# A nanobody against a winged helix-turn-helix regulator

The surface this nanobody (VHH) covers runs from a helical face of the target onto neighbouring strands and the loop between them, and it is rich in arginine. The target is a winged helix-turn-helix transcriptional regulator from Hyphomicrobiales, possibly just one domain of it. All structures and binding effects here are computed predictions, not experimental measurements.

Target sequence: MDCVFKAISDPTRRHLLEQLRASAMTVNQMADHLPISRPAVSQHLRALREAQLVTVQNSGTRRVYMFNDAGFRHLQAWIETFSLRQDPGGGTEPVR

Starting nanobody: EVQLVESGGGLVQAGGSLRLSCVASGIILGDYDIAWYRQPPGNERDWVATIDGGITEYADSVKGRFTVSRDNAKNTLYLQMNSLEPEDTATYYCWDFDNRIWGQGTLVTVSS

Here is the predicted structure of the unmutated complex.
Amino acid sequence: MDCVFKAISDPTRRHLLEQLRASAMTVNQMADHLPISRPAVSQHLRALREAQLVTVQNSGTRRVYMFNDAGFRHLQAWIETFSLRQDPGGGTEPVR
Amino acid sequence: EVQLVESGGGLVQAGGSLRLSCVASGIILGDYDIAWYRQPPGNERDWVATIDGGITEYADSVKGRFTVSRDNAKNTLYLQMNSLEPEDTATYYCWDFDNRIWGQGTLVTVSS
């Protein structure tokens, strides 16, 4: 949990997640649209990888990063404990 | 200028071991994603192993036999190759994904 919170607390890392949610990308592709160095992008990606929000695959000589929602599973469950949804007492049921 | 220089290749008997070195200049090795690739005779270059921060990754064909490591003080990447097989015969290269730079390669020949 704390790893995920730290990972997404940075505006640059949230932006990277949004880019990777839209499509798989290399470090160079991500860095082309940011005012930070390629090594800085790589450091952000390592933090996201540790939080299980990003995975990476080697495709030929390219290293391609992808969004991974596994890191959000625990956070999603925790957020749901704050839901104001009520159990149906007057005849409504959560659907299936 | 970014340069990668491989060394440590040679002739080795099947079942033997060899350690390759890749010395980097012009970059701090730990800040970049660097990998080992190999090119068997008459074939394309294939990925072998990557070290990314503290995370290591291996091609299925070398898992359990090869170990990638890094010495930041010497700015050097290593590939420890154990239980070598004739199919491991290749020129081995370092690859920098970010700068798109190859080393010159070091030849490993594994005889049966």

Numbering is sequential along each chain, without an antibody scheme. At the start, the binder's Asp33, Asp52 and Glu57 form salt bridges among the target's Arg46, Arg49 and Arg63. The binder's Tyr37, Trp95, Phe97 and Trp102 surround the target's loop residue Thr61. Each mutant is built on the current lead, the best design so far, and compared with it.

## G53L + I55W + D98W

This mutant's affinity is estimated to be far higher than that of the starting design. In CDR2, Gly53 only grazes the target's Arg46, whereas leucine lies against Ser42, Gln43 and Arg46. Trp55 keeps the isoleucine's contact with target Arg49 and extends to Arg46 and Glu50. In CDR3, Trp98 retains a backbone hydrogen bond to the target's Asn28, adds one to Arg38, and covers Val27, Arg38, Pro39 and Ser42.

Nearby, the binder's Asn99 gains a hydrogen bond to target Arg38, while its Asp52 loses the salt bridge to Arg46. Larger nonpolar side chains plausibly bury more of the helical face, although no single change can take the credit. All three carry forward.

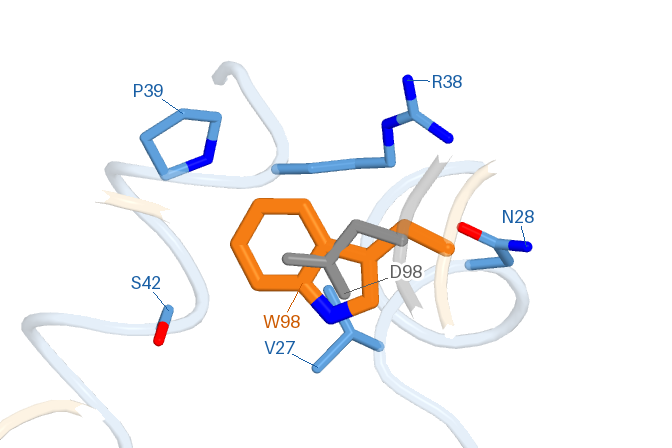
D98W beside the target's Val27, Asn28, Arg38, Pro39 and Ser42, with the old side chain gray, the new one orange and target residues blue. Only one of the repeated predictions is pictured each time, with dashes for its possible hydrogen bonds; the description keeps to bonds found in a majority of the models.

## W55R

Computed against the current lead, W55R is about flat for binding. Arginine still rests on the target's Arg49, but gives up Arg46 and Glu50 and brings like charges together. The contacts do not explain why this costs so little, though they suggest the indole is dispensable here. Trp55 stays.

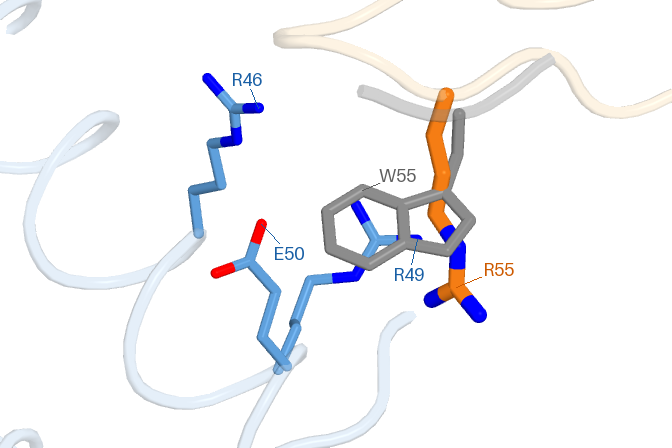
W55R with the target's Arg46, Arg49 and Glu50.

## D52S

The binding outlook for D52S is likely neutral. This CDR2 change trades salt bridges with the target's Arg49 and Arg63 for a hydrogen bond to Arg63. New hydrogen bonds from the binder's Asp31 to target Ser42 and Gln43, and from its Asp33 to Tyr65, may compensate. Charge at position 52 appears optional, and the current lead is unchanged.

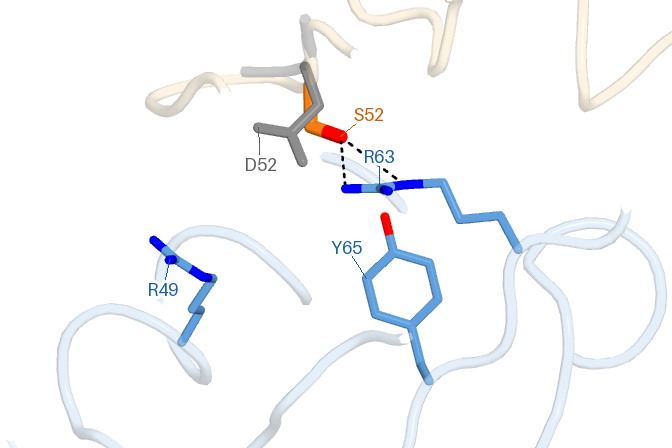
D52S with the target's Arg49, Arg63 and Tyr65.

## D33Y + F97L

Modelled with the target, this mutant is seemingly a much weaker binder, and it cannot be placed reliably. In the current lead, Asp33 of CDR1 pairs with the target's Arg63, and Phe97 of CDR3 lies across Asn58, Thr61, Arg62 and Arg63. Tyrosine removes a complementary charge and adds bulk, while leucine removes a flat ring. Either could disturb the fit around Arg63, and neither is kept.

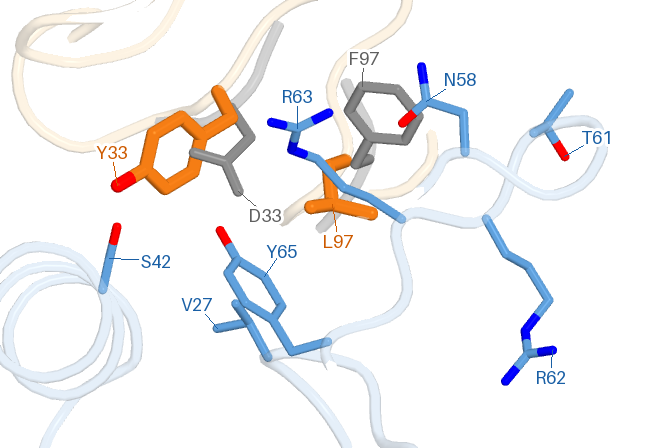
D33Y + F97L laid onto the earlier design's pose, near the target's Asn58, Thr61, Arg62, Arg63 and Tyr65.

## I28T + I34M

With I28T + I34M, the binder's predicted grip tightens. Neither CDR1 position touches the target consistently, before or after, and the binder's Asp33 actually loses its salt bridge to target Arg63. The contacts offer no explanation; an effect on the shape or support of CDR1 is one possibility. Both changes join the current lead.

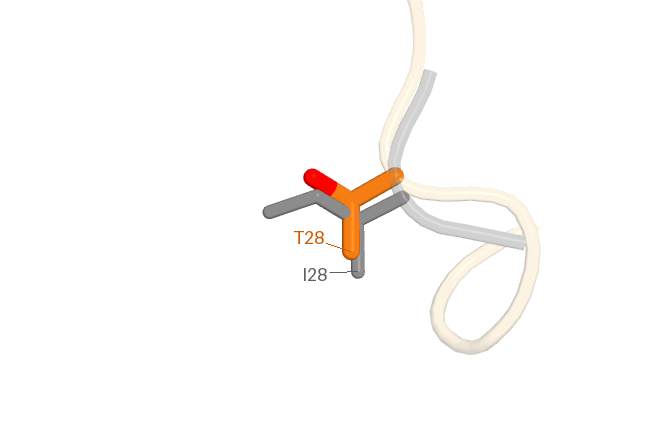
I28T, with no target residue close enough to be drawn.

## D31Y + D52G

Predicted affinity after D31Y + D52G stands far below that of the current lead, with no dependable binding geometry. Asp31 of CDR1 had rested against the target's Pro39, and Asp52 had paired with Arg49 and Arg63. Since serine was tolerated at 52, losing that charge is unlikely to be the whole story. Tyrosine's bulk or glycine's flexibility and missing polar group may matter. Both are dropped.

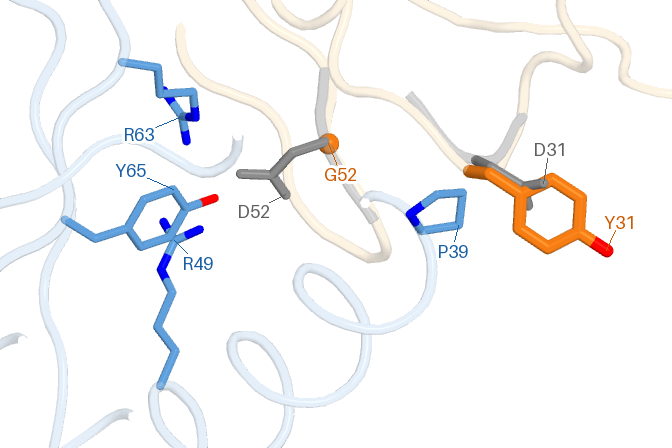
D31Y + D52G laid onto the earlier design's pose, with the target's Pro39, Arg49, Arg63 and Tyr65.

## D31Y + N99I

This mutant's affinity is estimated to be much lower than the current lead's, and its placement is again uncertain. Isoleucine cannot reproduce the hydrogen bond from Asn99 in CDR3 to the target's Arg38. D31Y, beside target Pro39, is shared with the previous mutant and so falls under suspicion, but it is never tested alone. The pair is discarded.

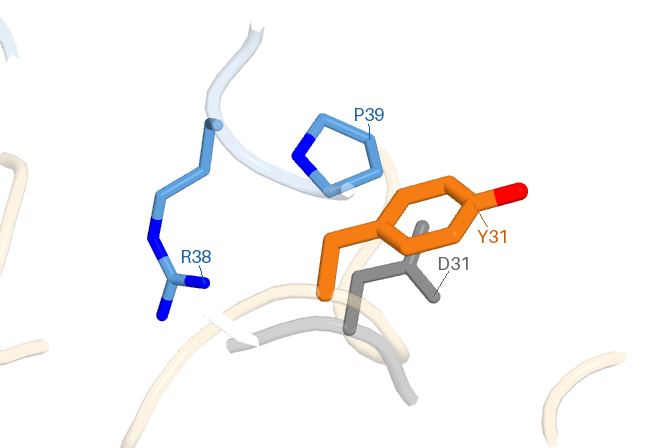
D31Y with the target's Arg38 and Pro39.

## W55R + N99R + R100Q

Against the current lead, the computed effect of these changes is strongly negative for binding. Arg55 again sits by the target's Arg49, and Arg99 replaces a hydrogen bond to target Arg38 with another meeting of positive charges. In CDR3, Gln100 loses the arginine's hydrogen bond to target Thr61 and only brushes Asn28. W55R alone was about neutral on an earlier lead, which points toward the CDR3 changes or accumulated repulsion. None is retained.

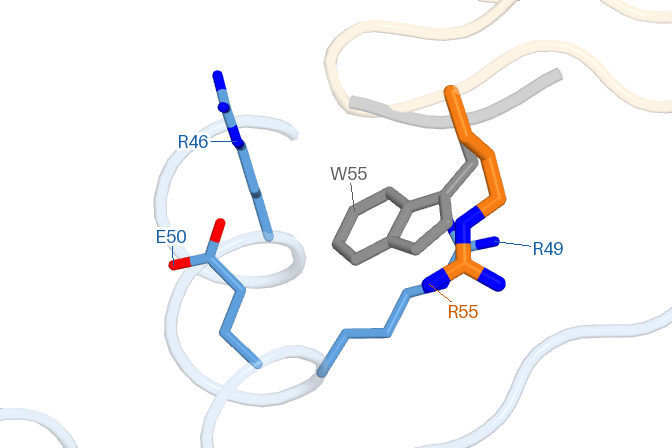
W55R with the target's Arg46, Arg49 and Glu50.

## L53G + W55I + W98D

The binding outlook for this return to the starting residues is likely very negative. Gly53 loses the target's Gln43 and hardly reaches Arg46, Ile55 touches only Arg49, and Asp98 keeps only Arg38. Salt bridges return from the binder's Asp33 to target Arg63 and from its Asp52 to Arg46, yet do not make up the difference. Broad coverage of the helices seems worth more than these extra ion pairs, so the larger residues stay.

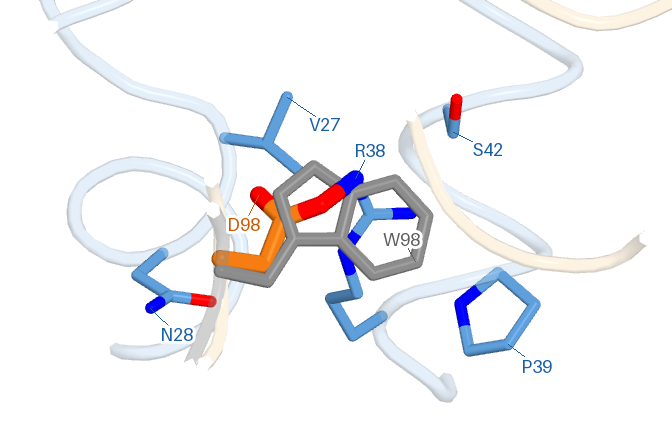
W98D with the target's Val27, Asn28, Arg38, Pro39 and Ser42.

## T50Q

In the modelled complex, T50Q is seemingly a far weaker binder. Thr50 of CDR2 hydrogen-bonds to the target's Asn58 and sits against Arg63. Glutamine keeps the hydrogen bond but loses the Arg63 contact, although the binder's Asp33 regains its salt bridge there. A compact, branched side chain probably fits against the strands better than a long, flexible one. Threonine remains.

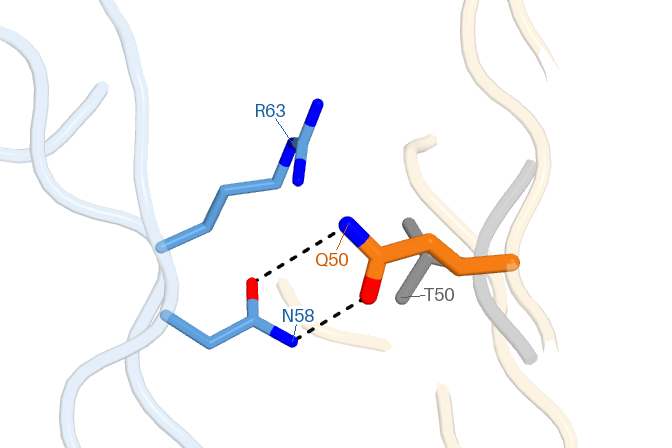
T50Q with the target's Asn58 and Arg63.

## Y32H + L53F + E57K

These three changes loosen the binder's predicted grip. Position 32 in CDR1 only skims the target's Arg38, whether tyrosine or histidine. Phe53 keeps target Arg46 but loses Gln43. Lys57 in CDR2 forfeits the glutamate's salt bridges to target Arg49 and Arg63 and finds no stable partner. Reversing a charge beside those arginines is a plausible cause, though this mutant does not isolate it. The current lead holds.

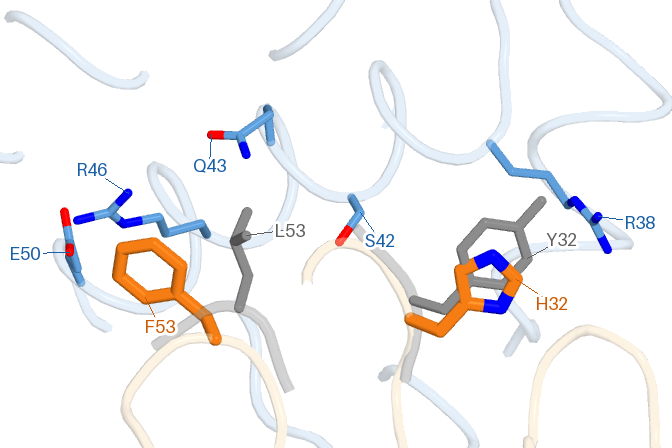
L53F and Y32H with the target's Arg38, Ser42, Gln43, Arg46 and Glu50.

## D52T

Affinity after D52T is predicted to stand far below the current lead's, and the complex is poorly defined. Threonine gives up the salt bridges to the target's Arg49 and Arg63, but so did serine, at no clear cost on an earlier lead. The extra methyl on a branched side chain may crowd the site or distort CDR2. Asp52 is kept.

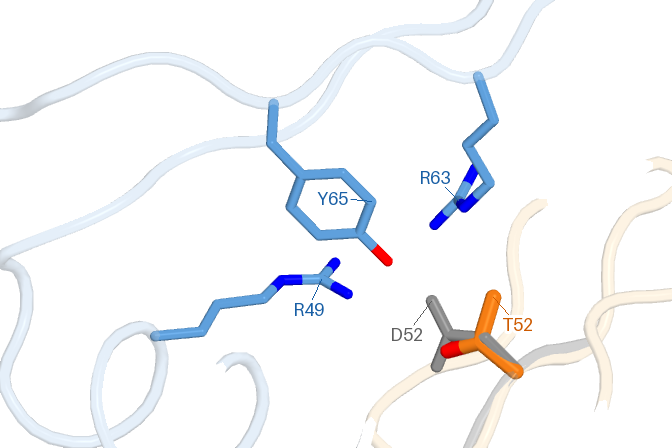
D52T laid onto the earlier design's pose, with the target's Arg49, Arg63 and Tyr65.

## F97S

The F97S mutant's affinity is estimated to be far lower than the current lead's, and no trustworthy arrangement emerges. Serine is too small to replace a ring spanning the target's Asn58, Thr61, Arg62 and Arg63. This single change suggests that Phe97 is an anchor, consistent with the earlier loss involving F97L. Phenylalanine stays.

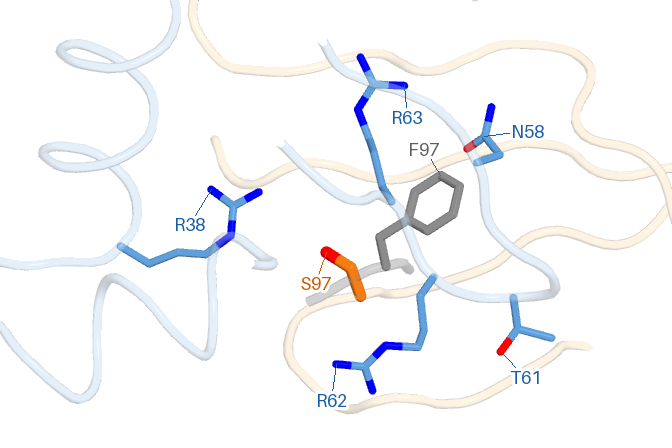
F97S with the target's Arg38, Asn58, Thr61, Arg62 and Arg63.

## D33P + N99L

The computed outcome of D33P + N99L, relative to the current lead, is sharply negative for binding. Proline still touches the target's Arg63 but has no charge and constrains the CDR1 backbone. Leu99 loses the hydrogen bond to target Arg38 and scarcely meets it. The binder's Thr50 and Leu53 also slip from Arg63 and Gln43, respectively, suggesting a wider shift. Neither change is adopted.

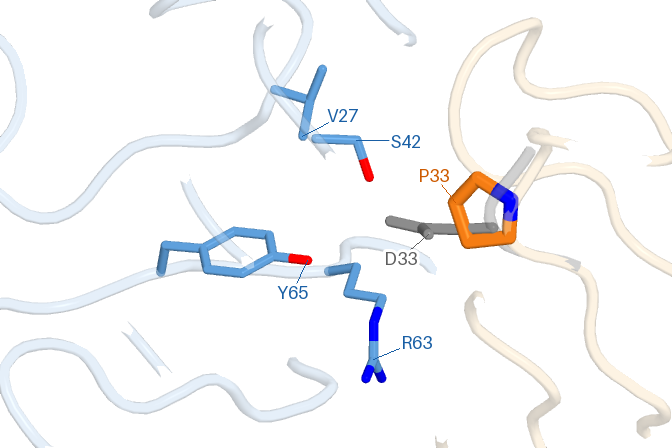
D33P with the target's Val27, Ser42, Arg63 and Tyr65.

## D31N + L53F + E57L

The binding outlook here is likely very negative, and the mutant's position on the target is unresolved. Asn31 removes a negative charge near the target's Pro39, and Leu57 removes the one paired with Arg49 and Arg63. Phe53 puts a rigid ring where leucine met target Gln43 and Arg46. Poorer charge complementarity, poorer fit or both could be responsible. All three are set aside.

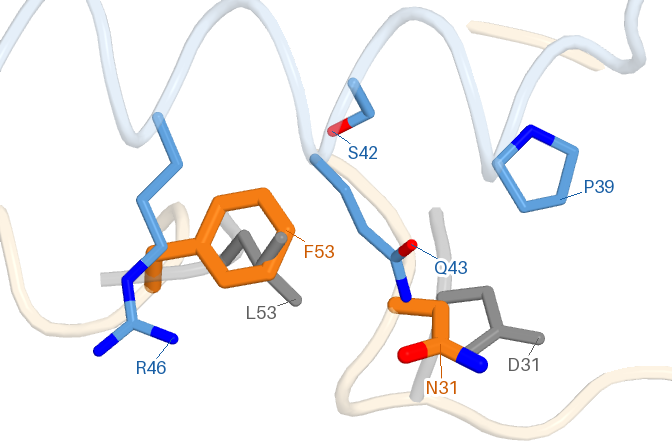
L53F and D31N with the target's Pro39, Ser42, Gln43 and Arg46.

## Y32H

Modelled with the target, Y32H alone is seemingly a stronger binder. Tyrosine made only glancing contact with the target's Arg38, and histidine makes no lasting contact at all. The neighbouring binder residue Asp33 regains its salt bridge to target Arg63, but that bridge also appears in mutants predicted to be weaker, so it cannot simply explain the gain. The earlier loss with Y32H + L53F + E57K probably arose from the other two changes. His32 is carried forward.

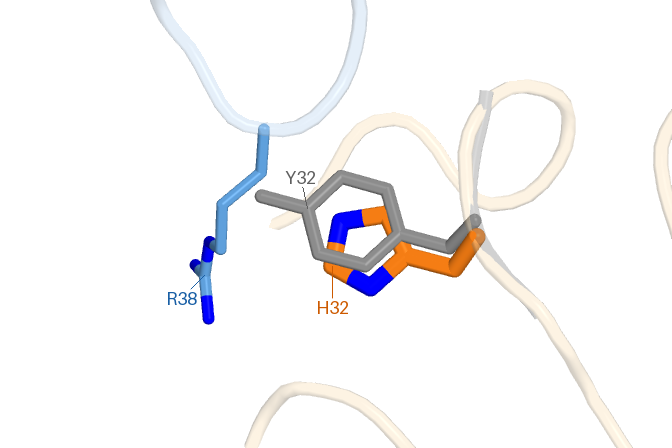
Y32H with the target's Arg38.

## What this target wants from a binder

The best design overall carries I28T + Y32H + I34M + G53L + I55W + D98W. It is predicted to bind far better than the start, with a confidently modelled interface.

Final nanobody: EVQLVESGGGLVQAGGSLRLSCVASGITLGDHDMAWYRQPPGNERDWVATIDLGWTEYADSVKGRFTVSRDNAKNTLYLQMNSLEPEDTATYYCWDFWNRIWGQGTLVTVSS

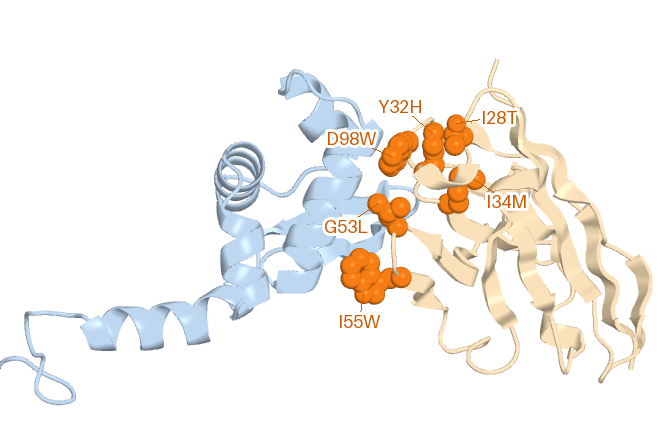
The whole final complex, with the target pale blue, the binder pale orange and side chains that differ from the start as orange spheres.

On the helical face, the predictions favor large nonpolar side chains as a group: the binder's Leu53 and Trp55 around target Arg46, and its Trp98 over Val27, Arg38, Pro39 and Ser42. Position 55 has some latitude. On the strands and loop, they favor the binder's aromatic Phe97 and compact Thr50. Its Tyr37, Trp95 and Trp102 also hold target Thr61, but remain untested.

The favored polar pattern puts the binder's Asp33, Asp52 and Glu57 toward target Arg63, with Asp52 also reaching Arg49, although serine can serve at 52. The binder's Asn99 and Arg100 supply hydrogen bonds to target Arg38 and Thr61. In CDR1, His32 and the Thr28 and Met34 pair are favored despite making no steady contact.

The clearest changes to avoid, each predicted to be costly alone, are F97S, T50Q and D52T. Replacing the binder's Asp31, Asp33, Glu57 or Asn99, or putting phenylalanine at 53, also accompanies predicted losses, but only in combinations, so those warnings are less certain.